# Mutating a minibinder against S-adenosylmethionine decarboxylase proenzyme

The target was S-adenosylmethionine decarboxylase proenzyme from the Parcubacteria group.

Target sequence: MKKKDGKKIRGPKTVFGYHTVLDCYGCDHKAVDSMEICYKYLDDMTALLKMHKQTQPFVVYTDPVKYPDKAGISGWVPVVESGISIHTLTPTDFVSIDVYSCKKYRVEDVKEFTRKVFRPKEIEEKFFLRGEKYVHMSKDEAKKVMARKNRARSRG

Starting binder: VEEKKRRYRRELRRLIREFREKLPGHETAANFLAFILQLVPDPSEGQFPQIEKIIAEAEARLAQ

Here is the predicted structure of the unmutated complex.
């Protein structure tokens, strides 16, 4: 099945954002257990998707003494377009990834880069269109702003 | 435990300086080390192995 090539979001917007969820199984253990690889993944993903970081990536290792079944790395990077997050579970070589953006991006680019970095045996993918009601509401607010501007110009 | 924390901070500061001086063009690696130094100023004992690993890998890259 071919995806639409060369087609970007055109015409009336019906959603605010595009949310890819990847749950990755059987990942490379060295990558799953590396804060630096997770940090670089977030940094490189923002560049790959041409998104604008608002901060540097944030990664933190869960203390396995306090939370032995949750050992792994959690990270995220806020971007102007929304955000990207990652969670790894070191004992099971599992990686959970969220890419949420109001800017359209190619899901296959996300998956290909994820395969390159984490080398999963299997990816469980979900995809959501989000914020339909917001798009409708924002059009109404734009009409109200223009109506107020027109009244202000014609005061009399 | 407190002496390890002081050692980690000292070693990370040195590594950041050396990466920036000796490995121009590897800015992301230096930025990662600076992030670690800034983010975990008081790491818990369960996090020490990851910090040791980060330091050892950075040392290895500088040594070639």
């Amino acid at each position: 099945m071919k995806k639409k090539d060369g087609k970007k979001i055109r015409g009336p917007k019906t959603v605010f954002g595009y949310h890819t969820v990847l749950d990755c199984y059987g990942c490379d253990h060295k990558a799953v257990d590396s804060m630096e690889i997770c940090y670089k993944y977030l940094d490189d993903m923002t560049a790959l998707l041409k998104m604008h970081k608002q901060t540097q990536p944030f990664v933190v290792y869960t203390d396995p003494v306090k939370y032995p079944d949750k050992a792994g790395i959690s990270g995220w990077v806020p971007v102007v377009e929304s955000g990207i997050s990652i969670h790894t579970l070191t004992p099971t070589d599992f990686v959970s990834i969220d890419v949420y953006s109001c800017k359209k991006y190619r899901v296959e680019d996300v998956k290909e880069f994820t395969r390159k970095v984490f080398r999963p045996k299997e990816i469980e993918e979900k995809f959501f269109l989000r914020g339909e009601k917001y798009v409708h509401m924002s059009k109404d607010e734009a009409k109200k702003v223009m109506a107020r501007k027109n009244r202000a110009r014609s005061r009399g | 435990v407190e002496e390890k924390k002081r050692r980690y901070r000292r070693e990370l500061r040195r590594l950041i300086r050396e990466f920036r001086e000796k490995l121009p063009g590897h800015e992301t690696a230096a930025n990662f080390l600076a992030f670690i130094l800034q983010l975990v100023p008081d790491p818990s004992e369960g996090q020490f192995p990851q910090i040791e690993k980060i330091i050892a890998e950075a040392e290895a890259r500088l040594a070639q």

None of these binders was made or assayed, so every structure and binding effect below is a prediction.

## The binder's second helix

The first mutant carried Phe32→Asn. The starting binder had no reliable docked position, so Phe32 had no known partners. The mutation was predicted to weaken binding, and the start remained the working design. The mutant did not settle on the target either, leaving no contacts to explain the result.

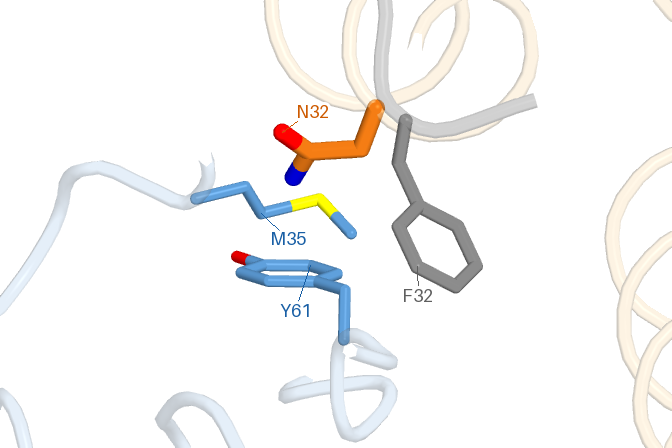
Phe32→Asn near target Met35 and Tyr61, with the old binder overlaid on the new pose (old side chain gray, new one orange, target residues blue). The close-ups each come from a single predicted structure, whose polar contacts are dashed; only those that persist from model to model count as bonds in the text.

Phe35→His changed another aromatic residue with no assignable contacts. This mutant was predicted to bind more tightly and became the working design. It docked in a defined position, with His35 lying against target Tyr39, Phe58 and Val59 and hydrogen bonding to the backbone of Val59. Histidine probably suited this strand because it offers both a flat ring and a polar nitrogen, which phenylalanine lacks.

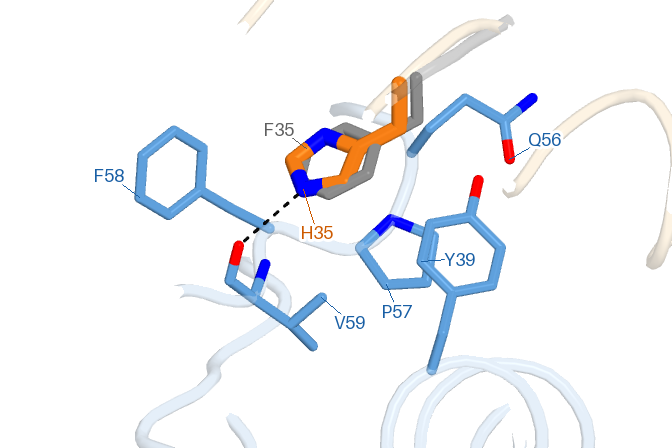
Phe35→His with target Tyr39, Gln56, Pro57, Phe58 and Val59.

Thr28→Glu replaced a residue that rested against target Tyr39 and Lys40 and hydrogen bonded to Asp43. The mutation was predicted to be severely damaging and was dropped. The model could no longer place the binder with confidence, plausibly because the new carboxylate was repelled by target Asp43.

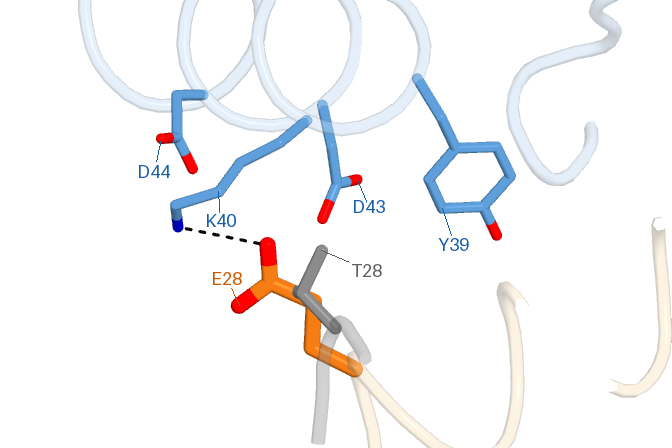
Thr28→Glu with target Tyr39, Lys40, Asp43 and Asp44.

## The target's Asp33 and the binder's Lys53, His26 and Asn31

Lys53, on the binder's third helix, formed a salt bridge with target Asp33 and a hydrogen bond to its backbone. Lys53→Arg was predicted to be tolerated, with no real gain, so lysine stayed. Arginine made the same interactions, and binder Ser44 picked up a hydrogen bond to target Asp63. Either positive side chain seemed able to serve here.

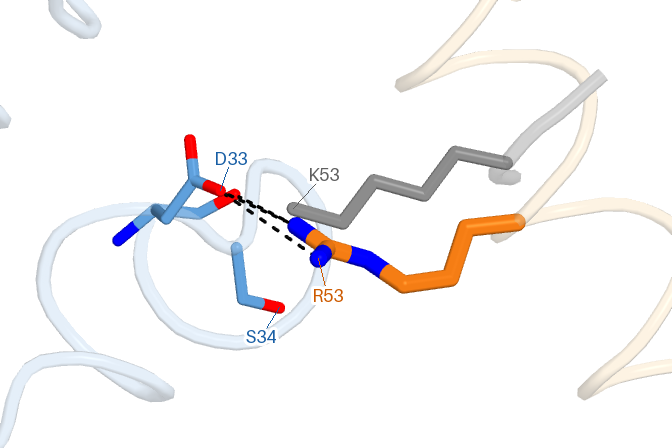
Lys53→Arg with target Asp33 and Ser34.

His26→Glu altered a loop residue with no lasting contact with the target. It was predicted to strengthen binding and joined His35 in the working design. Glu26 made no steady contact either, but hydrogen bonds appeared elsewhere: binder Ser44 to target Asp63, binder Gln47 to the backbone of target Tyr61, and binder Gln50 to target Asp33. Gln50 also stopped packing against target Met35. The benefit was presumably indirect, perhaps because a negative charge near the start of the second helix steadied it.

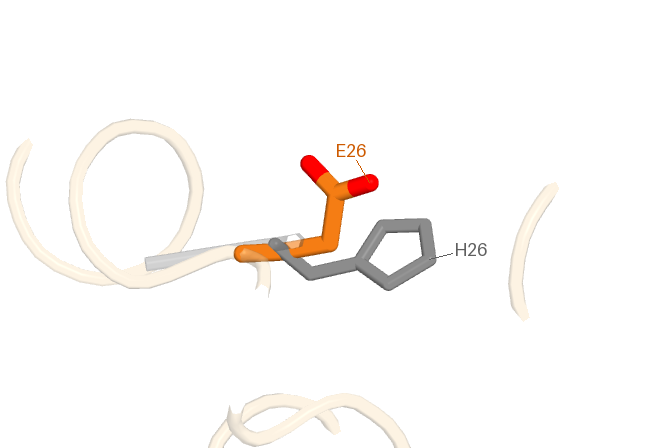
His26→Glu, with no target residue close enough to draw.

Asn31→Asp put a charge on a second-helix residue that only grazed target Tyr39 and Gln56. By the model, this mutant was less likely to bind, and it was set aside. Asp31 made the same slight contacts, but binder Gln47, Gln50 and Lys53 lost hydrogen bonds to the target's Tyr61 backbone, Asp33 and Asp33 backbone, respectively. Gln50 returned to target Met35. The charge may have shifted how the binder sat, though the local contacts did not show how.

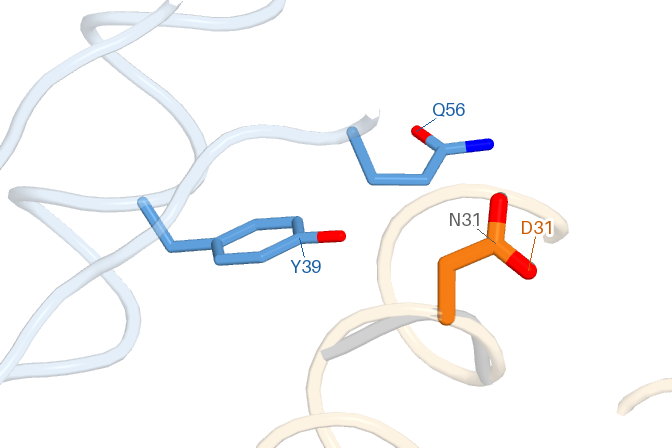
Asn31→Asp with target Tyr39 and Gln56.

## Around the target's Met35

In the working design, binder Phe32 nestled against Met35, Glu36 and Tyr39 on a target helix. Phe32→Tyr added a hydroxyl to that ring. The mutant was predicted to bind far more weakly and was discarded. It had no dependable docked position, suggesting that the site lacked either room or a hydrogen-bonding partner for the hydroxyl.

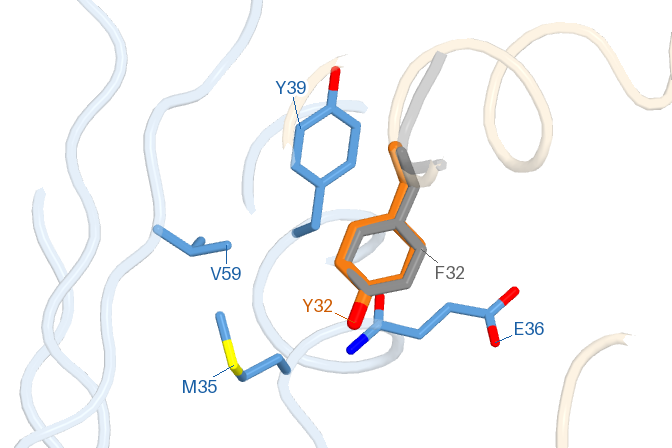
Phe32→Tyr with target Met35, Glu36, Tyr39 and Val59.

Ile54→Phe enlarged a third-helix residue that also touched target Met35. The model made this mutant much less likely to bind, so isoleucine was kept. Again the docking became uncertain. A rigid ring was probably too bulky for the space between the binder's helices and the methionine.

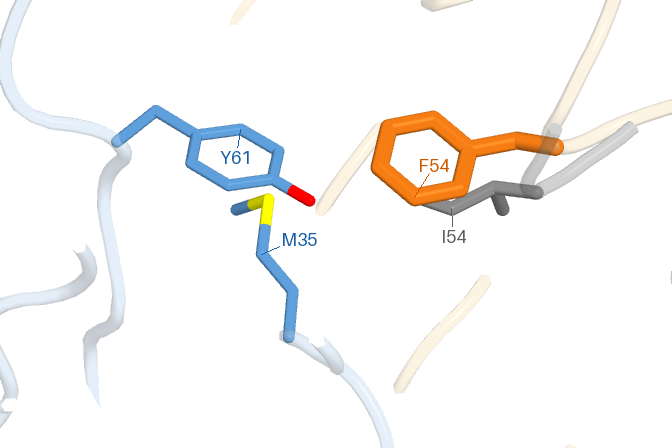
Ile54→Phe with target Met35 and Tyr61.

## The binder's connecting loop and the target's Glu36 and Asp43

Pro43→Ala lay in the loop between the binder's second and third helices, where the proline had no steady target contact. It was predicted to be highly advantageous and was carried forward with His35 and Glu26. Ala43 also stayed clear of the target, but nearby Gln47 now packed against target Asp63, and binder Glu57 was no longer close to the like charge of target Glu36. Binder Gln50 and Lys53 gave up hydrogen bonds to the backbone of target Asp33. Removing proline may have let the loop relax and reseat the third helix, although these modest changes hardly explained so large an effect.

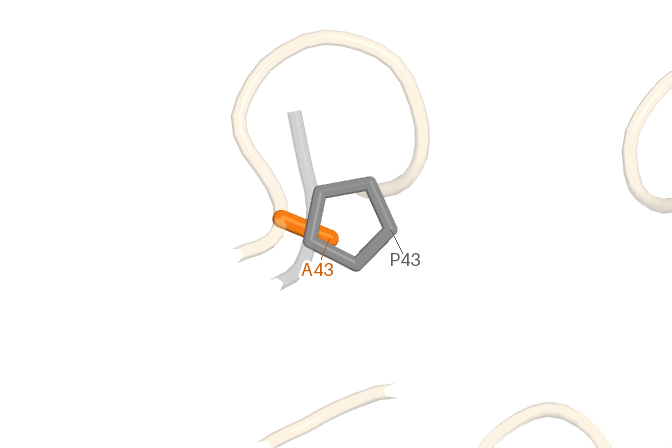
Pro43→Ala, with no target residue near enough to be shown.

Arg61→Lys shortened a binder side chain that formed a salt bridge with target Glu36. Predicted binding was essentially unchanged, and arginine stayed. Lys61 only brushed Glu36, binder Glu57 came near that acid again, and binder Thr28 gained packing against target Asp43. The salt bridge therefore looked dispensable, at least with a positive residue still present.

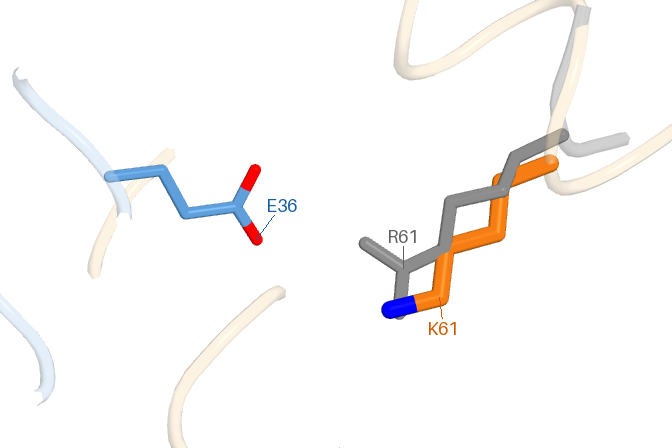
Arg61→Lys with target Glu36.

Thr28→Ile revisited the residue that touched target Tyr39 and Lys40 and hydrogen bonded to Asp43. This mutation was predicted to be tolerated but offered no advantage, so it was not adopted. Isoleucine kept the packing without the hydrogen bond. Together with the glutamate mutant, this suggested that an uncharged, branched side chain mattered more than the hydroxyl.

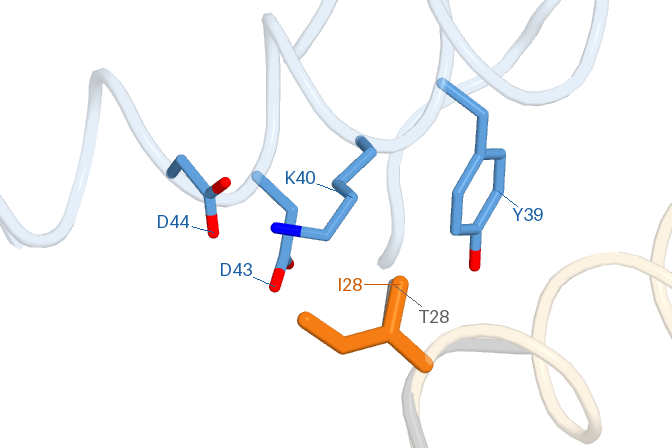
Thr28→Ile with target Tyr39, Lys40, Asp43 and Asp44.

## The target's strand and the loop after it

His35→Trp enlarged the ring that sat against target Tyr39, Phe58 and Val59 and bonded to the Val59 backbone. It was predicted to weaken binding, and histidine was retained. Tryptophan kept all those interactions and also reached target Gln56. However, binder Leu39 moved from target Phe58 to Val60, while binder Gln50 and Lys53 regained their bonds to the backbone of target Asp33. The larger ring probably nudged the helix into a poorer fit despite the added contacts.

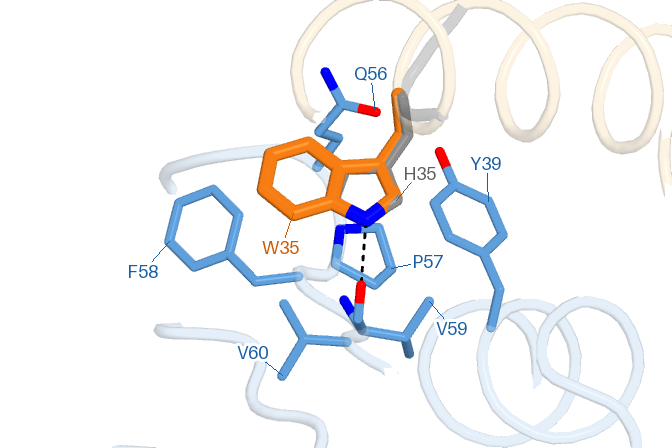
His35→Trp with target Tyr39, Gln56, Pro57, Phe58, Val59 and Val60.

Ser44, in the binder's connecting loop, hydrogen bonded to target Asp63. With Ser44→Tyr, the binder was predicted to bind more weakly, and the mutation was left out. Tyrosine lay against Asp63 and bonded to its backbone instead, while binder Gln47 lost its packing there. A small hydroxyl side chain apparently shared this acidic site with Gln47 better than a large ring could.

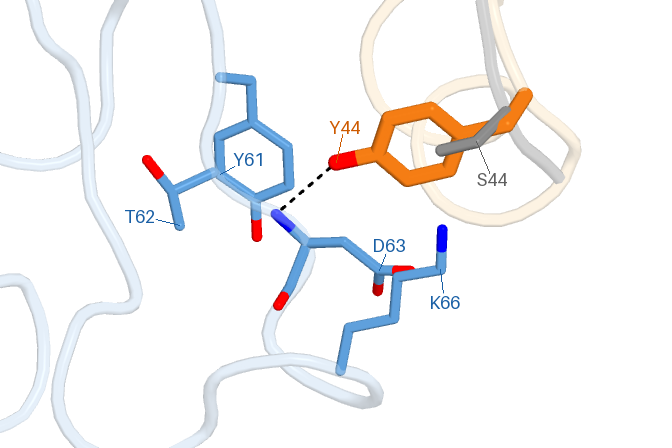
Ser44→Tyr with target Tyr61, Thr62, Asp63 and Lys66.

Gln50→Gly removed a binder side chain that hydrogen bonded to target Asp33 and leaned on Tyr61. This was predicted to be damaging and was not kept. Glycine made no lasting contact, and new packing of binder Thr28 on target Asp43 and binder Asn31 on target Tyr39 did not compensate. The lost interactions were the likely cause, though glycine may also have loosened the third helix.

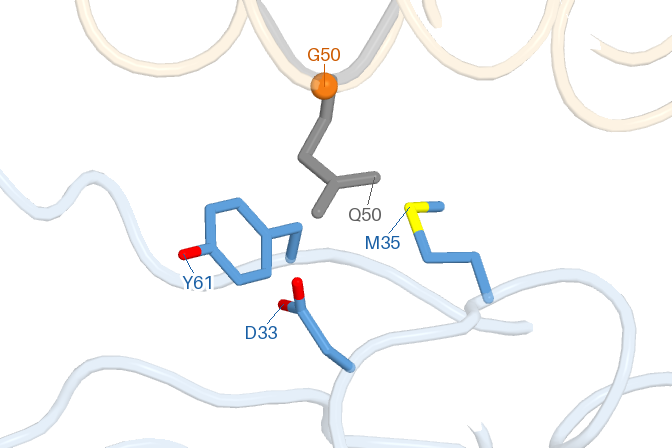
Gln50→Gly with target Asp33, Met35 and Tyr61.

Gly46→Val added a side chain at the start of the third helix, where glycine just skimmed target Asp63, Pro64 and Val65. By the model, the mutant was less likely to bind, so glycine stayed. Valine pressed against Asp63, and binder Thr28 and Asn31 gained the same packing as in the previous mutant. But binder Ser44 and Gln47 lost their contacts with target Asp63, and Gln47 its bond to the Tyr61 backbone. Valine probably held the target's loop away from these polar partners.

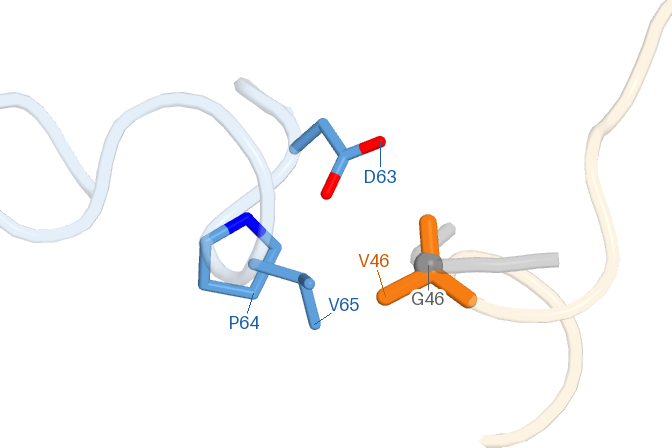
Gly46→Val with target Asp63, Pro64 and Val65.

His35→Ser took away the ring that touched target Tyr39, Phe58 and Val59 and bonded to the strand's backbone. Binding was predicted to weaken, and the working design stood. Serine reached only Tyr39, and a new hydrogen bond from the backbone of binder Gly46 to target Asp63 did not make up the loss. With serine apparently too short, tryptophan too large and phenylalanine unable to make the bond, histidine seemed to balance reach and polarity.

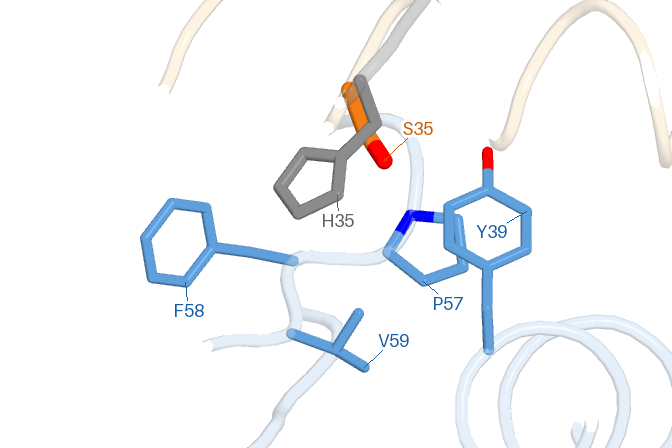
His35→Ser with target Tyr39, Pro57, Phe58 and Val59.

## The target helix facing binder position 32

Phe32→Ser put a small polar residue in place of the ring against target Met35, Glu36 and Tyr39. It was predicted to weaken binding drastically and was rejected. No convincing docked position remained, presumably because serine left this patch uncovered.

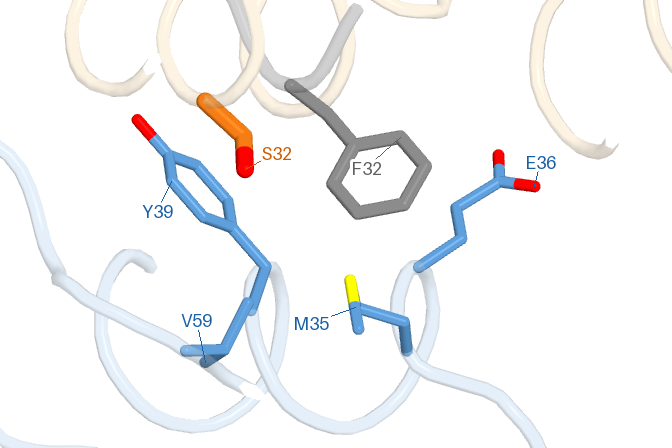
Phe32→Ser with target Met35, Glu36, Tyr39 and Val59.

Phe32→Val offered the same three target residues a small hydrophobic side chain. This mutant was predicted to bind much more weakly, so phenylalanine remained. Valine touched Glu36 and Tyr39 but missed Met35, and binder Thr28 lost both its packing on target Tyr39 and its bond to Asp43. Hydrophobicity without enough reach appeared insufficient.

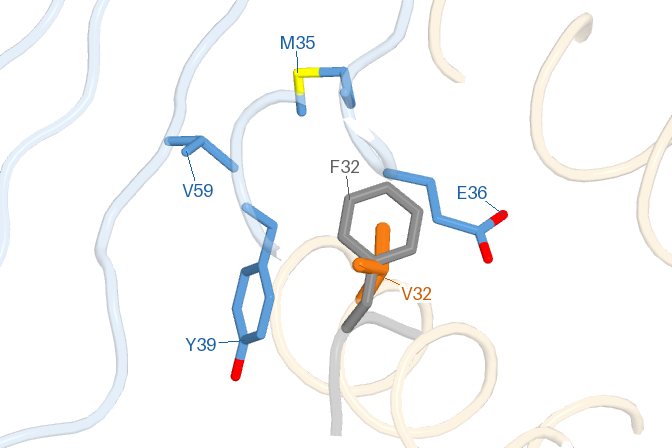
Phe32→Val with target Met35, Glu36, Tyr39 and Val59.

Phe32→Ile tried a slightly longer branched residue in place of the ring on target Met35, Glu36 and Tyr39. It too was predicted to be severely damaging and was dropped. Isoleucine touched Glu36 and Tyr39 but fell short of Met35, and binder Thr28 again lost its bond to target Asp43. Taken together, the substitutions suggested a site needing the length and flat shape of phenylalanine, with no polar tip.

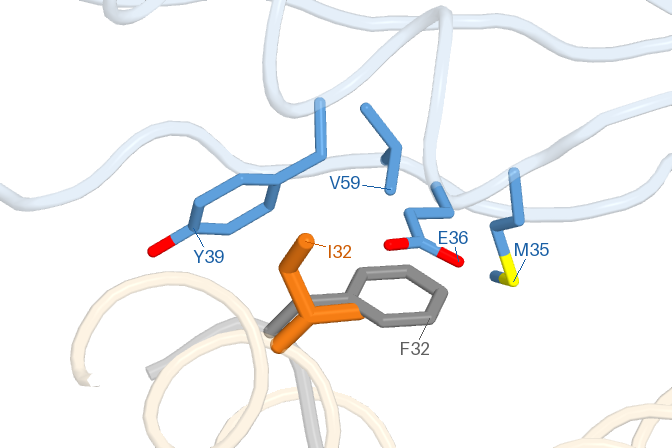
Phe32→Ile with target Met35, Glu36, Tyr39 and Val59.

## What this target wants from a binder

The best design combined Phe35→His, His26→Glu and Pro43→Ala. It was predicted to bind far more tightly than the start, with a confidently modelled interface.

Final binder: VEEKKRRYRRELRRLIREFREKLPGEETAANFLAHILQLVPDASEGQFPQIEKIIAEAEARLAQ

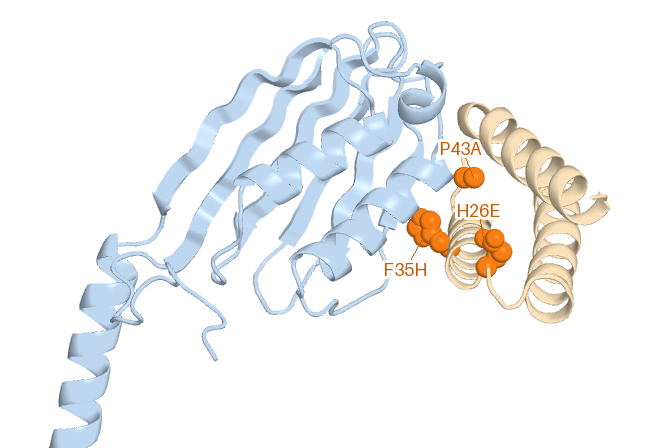
The whole final complex, with the target pale blue, the binder pale orange and the side chains changed from the start as orange spheres.

The predictions favored a closely fitted hydrophobic center. Binder Phe32 covered target Met35, Glu36 and Tyr39, and every replacement did worse. Binder Ile54 and the untested Ile36 also met Met35, while the untested Leu39 lay against target Phe58. Position 35 favored histidine, a modest ring able to pack and bond to the backbone of target Val59.

Around that center, the model favored polar partners for the target's acids: Ser44 and Gln47 at Asp63, and Gln50 with lysine or arginine 53 at Asp33. Position 28 accepted threonine or isoleucine, and position 61 arginine or lysine. Away from direct contact, Glu26 and Ala43 were preferred.

The predictions argued against acidic residues at binder positions 28 and 31, extra bulk at 35, 44, 46 and 54, and shrinking the side chains at 32, 35 and 50. Added contacts did not help when they came with the displacement of neighboring ones.